Scientist: The target is a tetratricopeptide repeat protein from Streptomyces globisporus.

Target sequence: NTLHSLGDYEEARRMKEDVLARRRRILGEEHPHTLQSCQSLANTLHSLGDYEEARRMKEDVLARRRRILGEEHPETILTMHSLAATLYEIRDPQALELVREAYRRCRRVLGEKHPDTATVAKSLSVALKAMGRTYEAQQLSGKKPQKTKRRSGRKRR

Starting minibinder: MSRTRKELLDRIRFALDFFGGLSRDPEAERLLREVRDALESDDEEYTEEEIRAALNAFHSSVP

Predicted starting complex, target first:
């Protein structure tokens, strides 16, 4: 039943809002657990299609994590990645730049072979393909198991 | 298939492509992939409610 499903989603959202409000009061706005709750609620908003509110929340979490943890902290980098997904859904052209930067930082901080670096590299490839940049996407993934040769074909025509 | 189901399939494809491997809930990711496959086959096994629930569970499982 579609109506009951919407109610379930709204109940899940309200529960996360309640947890966030409590953590803000008890732990403070910038406590790691408070920021984790903000991110969790933003992910729920994203899945509900509420992309502009999700974006605003993720931008706030990112700004706070950058200041508190630093630009190179893995949590900061993953917040950048999460925000890029939301920006993509609203067709914001900054999505590509943000995931590209997340990838560069993942490589530097975690190393090229780290699973998270591989995941973010795949995300960059996905974003490039979505914006009609198949050639650039192949250059990134062509250094992976699916293509071990030099460029296999340019798609720019 | 309906315009809504087609739109949900696009969102599911993007979510799996973008966040695959970051999920901390393997069952949520597996379920969403199963839903994707059903939608790609134009199979009406899942209701809109179930499709949205699978998508939400997956998004809740990623950082």

Colleague: Every structure and binding verdict here comes from prediction, not measurement.

Scientist: Give me a verdict on R11L in the binder: tighter, looser or the same?

Colleague: Far looser, by prediction. R11, in helix 1, hydrogen-bonds to the target's Y51 and S47 backbone. Leucine's side chain can make neither bond, which may explain why the variant cannot be placed reliably on the target. The starting design remains the parent sequence.

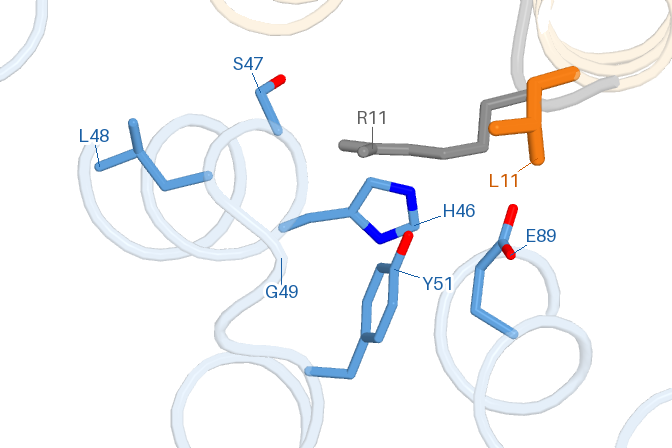
R11L, with the old side chain gray, the new one orange, and target residues including S47, Y51 and E89 blue. Only one of the repeated predictions is pictured each time, with dashes for its possible hydrogen bonds; the text goes by what most predictions agree on, which may be fewer bonds.

Scientist: What is the expected affinity change for F14H/F18Q?

Colleague: A large decrease, so both swaps are dropped. In helix 1, F14 rests against target A85, Y88, E89 and V126, and F18 against target H81, A84, A85 and S123. With the polar replacements, no convincing bound arrangement emerges. This patch probably needs hydrophobic cover, though the two effects can't be separated.

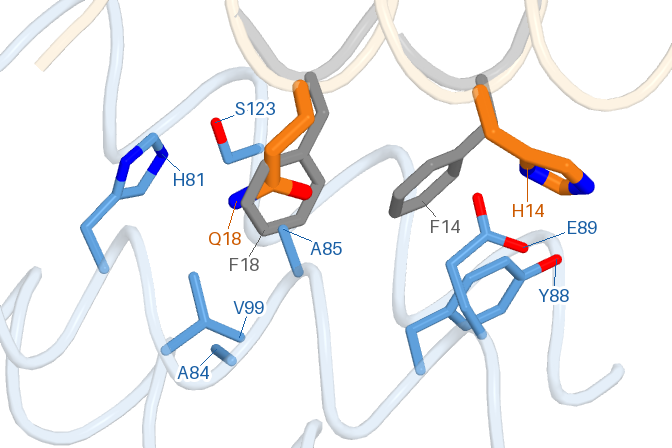
F14H/F18Q laid onto the parent's pose, near target H81, A85, Y88 and S123.

Scientist: How would N56L change the interaction?

Colleague: It is predicted to strengthen it. N56, in helix 3, touches target Y9 and hydrogen-bonds to target S47. Leucine keeps both neighbours, bonds to S47 through backbone, and also reaches target T44, suggesting a better nonpolar fit. Binder H59 gains a bond to S47 and binder A53 meets target H4, while binder P63 leaves target L78. N56L joins the parent sequence.

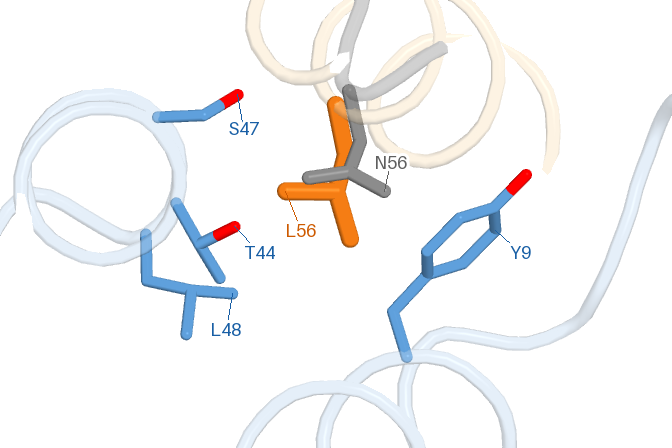
N56L beside target Y9, T44, S47 and L48.

Scientist: After T47S, does the binder attach better?

Colleague: No, about as before in the prediction. Neither side chain at this loop position touches the target steadily, and the lost contact between binder A53 and target H4 seems to cost little. The binder keeps T47.

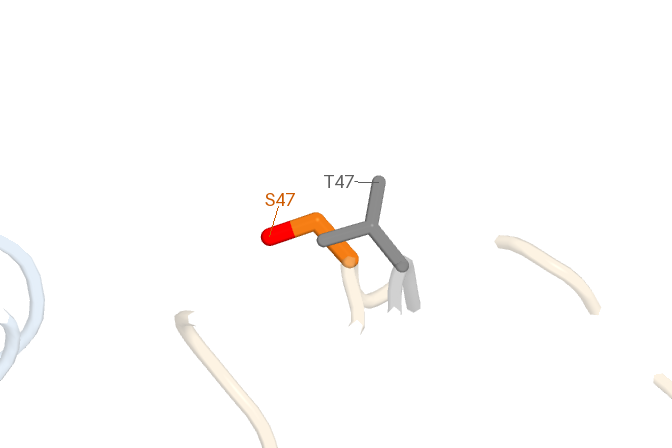
T47S, with no target residue close enough to draw.

Scientist: Is R11K/A57E a help, a hindrance or neither?

Colleague: Neither, as modelled. K11 keeps the bond to target Y51 and trades the target's S47 backbone for a salt bridge with its E89. Binder position 57 has no steady contact either way. Elsewhere, binder D17 pairs with target K122, while binder Y46 and A53 lose target L3 and H4. The parent sequence stands.

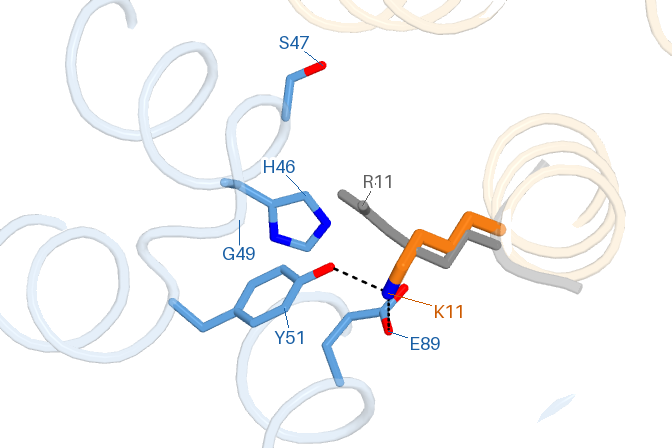
The R11K swap of this pair, near target S47, Y51 and E89.

Scientist: Is L22F likely to make the binder stickier?

Colleague: Yes, it is predicted to be stickier. In its loop, L22 reaches only target T119. Phenylalanine spreads across target L78, H81, D116, T119 and V120, and binder P63 regains L78. The broad ring seems to fill space that leucine leaves open. L22F is carried forward.

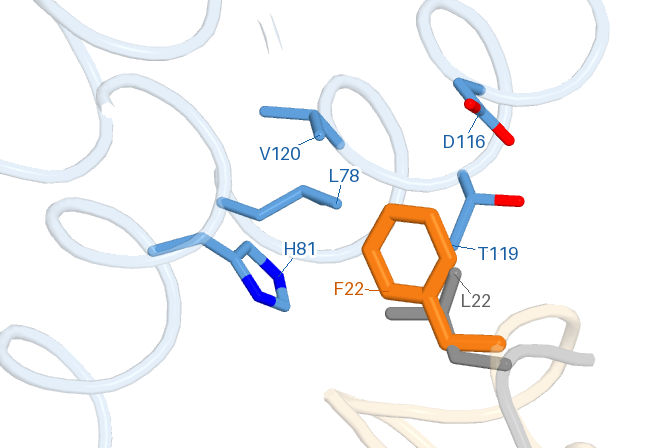
L22F among target L78, H81, D116, T119 and V120.

Scientist: Your verdict on L56Y: tighter, looser or the same?

Colleague: Computed binding is looser. Tyrosine keeps target Y9 and T44 and adds A12, but gives up target S47, and binder H59 loses its bond there too. With leucine ahead of both asparagine and tyrosine, I infer that the site prefers a medium-sized nonpolar group. L56 stays.

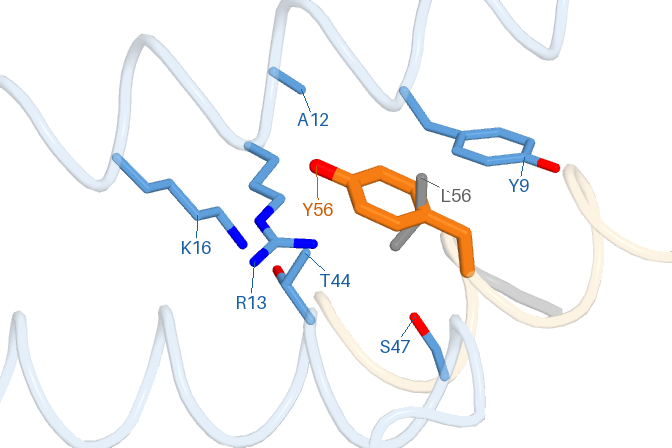
L56Y with target Y9, A12, T44 and S47.

Scientist: What affinity change is expected from R11K alone?

Colleague: None to speak of. Lysine again holds target Y51 and exchanges the bond to target S47 for a salt bridge with target E89. The trade looks roughly even, and the parent sequence keeps arginine.

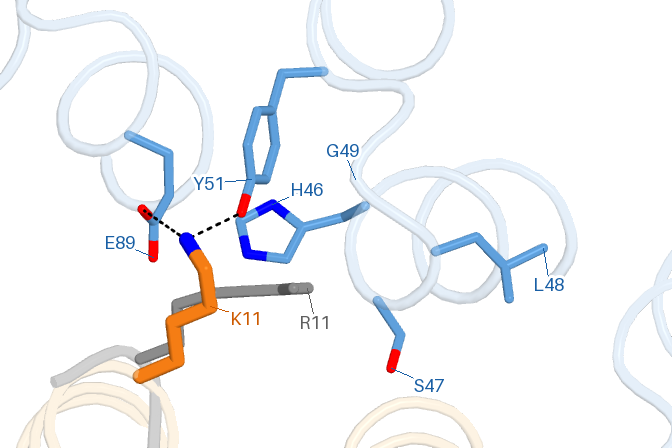
R11K beside target S47, Y51 and E89.

Scientist: How would L55Q affect the interaction?

Colleague: It would weaken it greatly, according to the prediction. L55, in helix 3, has a backbone hydrogen bond to target S47, which glutamine only grazes. Binder L56 also loses its hold on S47, and binder H59 comes away from target H46. Since glutamine has the same backbone, leucine's side chain probably helps position the helix. The swap is discarded.

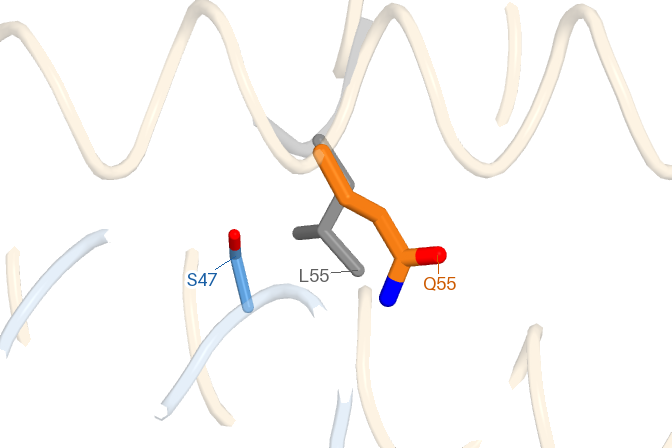
L55Q next to target S47.

Scientist: Does the binder attach better with R11N?

Colleague: No, it is predicted to attach far less well, so R11 stays. Asparagine makes neither of arginine's hydrogen bonds and only brushes target Y51. With lysine tolerated and both leucine and asparagine costly, the position appears to need a long, positively charged side chain.

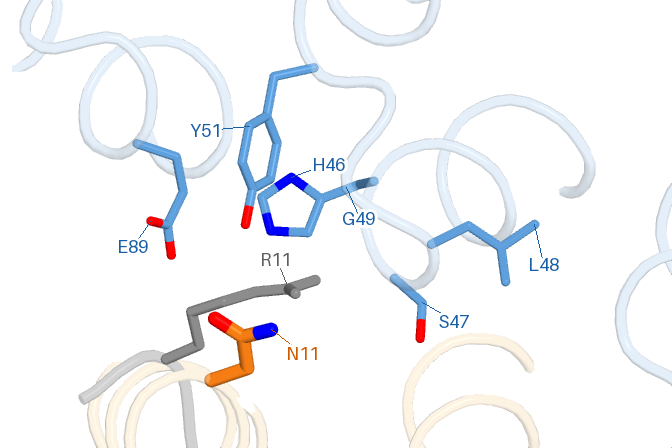
R11N near target S47, Y51 and E89.

Scientist: Would D43S/E49A help binding, hinder it or do neither?

Colleague: It is a predicted help, though the contacts don't explain why. Binder loop position 43 has no steady target contact before or after. E49, in helix 3, touches target S5 and has a backbone bond to target Y9, and alanine loses both. Removing negative charge might matter, but neither swap can be credited alone. Both enter the parent sequence.

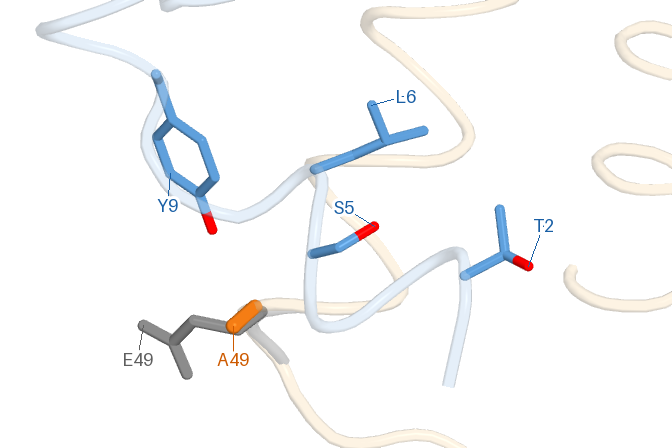
The E49A swap of this pair, with target T2, S5, L6 and Y9.

Scientist: Is E50G/L55F likely to make it stickier?

Colleague: No, far less sticky, as modelled. Binder E50 lies against target L3, which glycine hardly reaches. F55 touches target S47 but lacks leucine's backbone bond, while binder A53 loses L3 and binder L56 loses S47. Glycine may loosen helix 3, or the ring may displace it; this round can't tell which. Neither is kept.

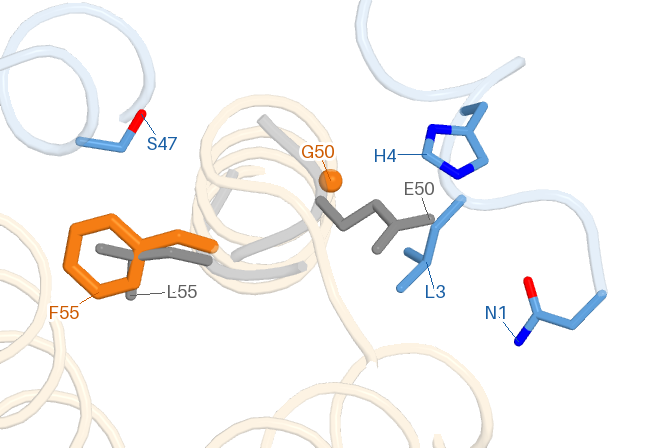
E50G/L55F with target N1, L3, H4 and S47.

Scientist: Tighter, looser or the same with L31E/S60D?

Colleague: The same, by prediction. Binder position 31, in helix 2, touches target L3 either way. In helix 3, D60 turns serine's hydrogen bond with target K16 into a salt bridge and adds a bond to target T44. The cost of stripping water from the new charges may offset those gains. The parent sequence is unchanged.

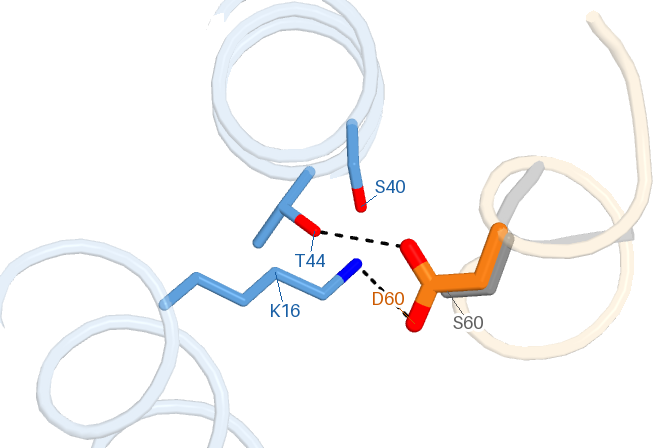
The S60D swap of this pair, with target K16, S40 and T44.

Scientist: What is the expected affinity change for F14I?

Colleague: A decrease. F14 covers target A85, Y88 and V126, whereas isoleucine meets target Y88 and E89. Binder F18 and F19 shift their contacts, and binder L55 and L56 lose their backbone bonds to target S47. Being hydrophobic seems insufficient here without the ring's reach and flat face. F14 is retained.

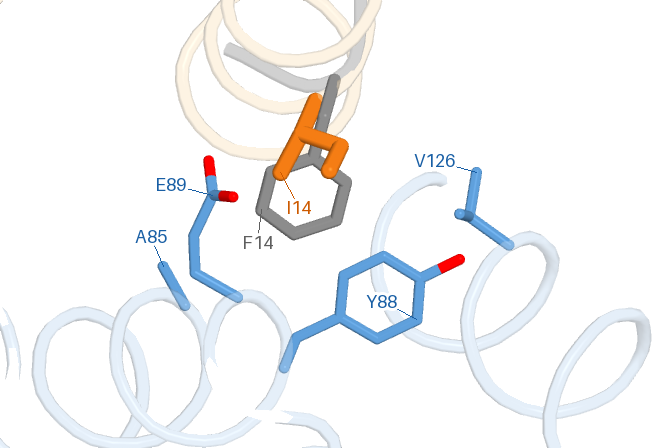
F14I against target A85, Y88, E89 and V126.

Scientist: How would K6R change the interaction?

Colleague: It isn't expected to change it. The swap preserves the charge at a helix 1 position where neither residue has a lasting target contact. K6 stays.

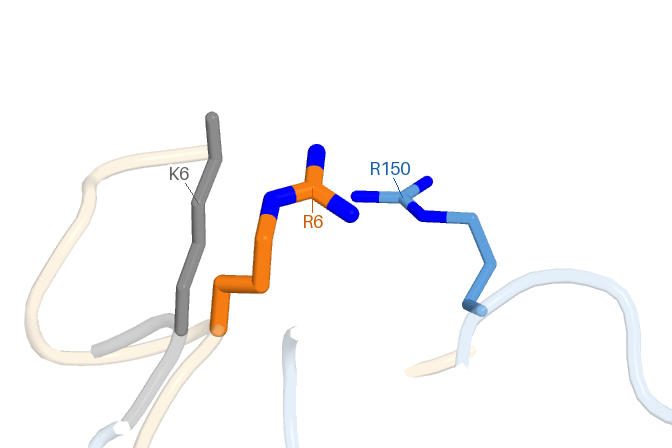
K6R with target R150.

Scientist: With R11K/T47S together, does the binder attach better?

Colleague: No, modelled attachment is about as before, as with each swap separately. K11 keeps target Y51 and pairs with target E89 in place of the target's S47 backbone, while binder position 47 still makes no steady contact. Binder L55 loses its bond to target S47, and L56 its packing there, without evident cost. Neither swap is adopted.

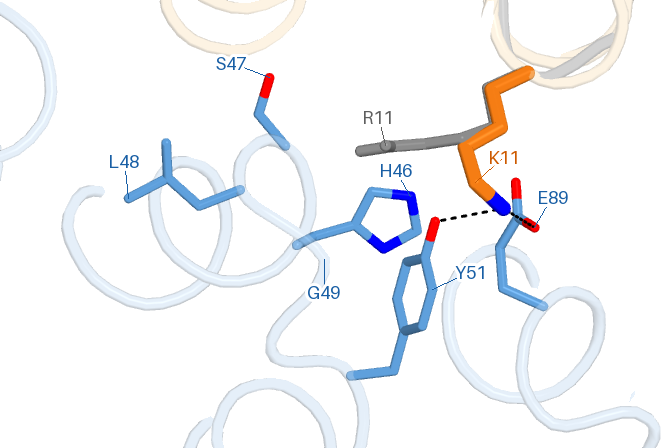
The R11K swap of this pair, beside target S47, Y51 and E89.

Scientist: Which design comes out best overall?

Colleague: The one carrying L22F/D43S/E49A/N56L. It is predicted to bind far better than the start, with a confidently modelled interface.

Final sequence: MSRTRKELLDRIRFALDFFGGFSRDPEAERLLREVRDALESDSEEYTEAEIRAALLAFHSSVP

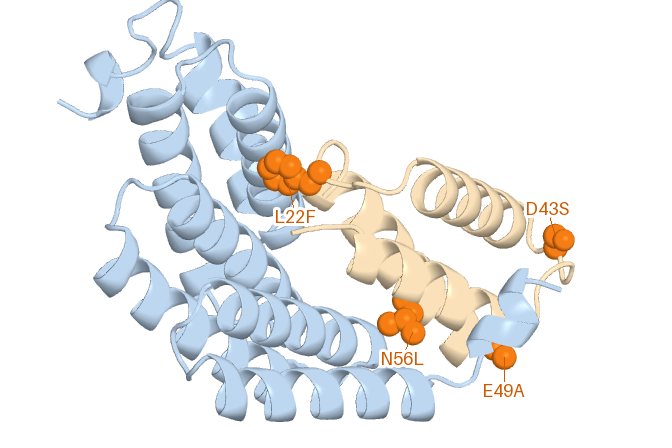
The final complex, with the target pale blue, the binder pale orange, and side chains that differ from the start as orange spheres.

Scientist: So what does this target want from a binder?

Colleague: The predictions favor aromatic cover from binder F14, F18, F19 and F22 over the target helices bearing H81, A85, Y88, T119 and V126. Single swaps support the rings at 14 and 22; F18 changes only in a pair, and the case for F19 rests on contacts alone. Binder position 11 favors arginine or lysine reaching target Y51. Around target S47, the favored arrangement has leucines at binder positions 55 and 56, with H59 alongside, while the binder's tail makes backbone bonds to target N43. D43S/E49A is favored as a pair, for unclear reasons.

The predictions argue against a short or uncharged residue at 11, losing the ring at 14, glutamine at 55, tyrosine at 56, and E50G/L55F together. Added salt bridges bring no clear predicted gain in these rounds, whereas nonpolar side chains sized to their sites do.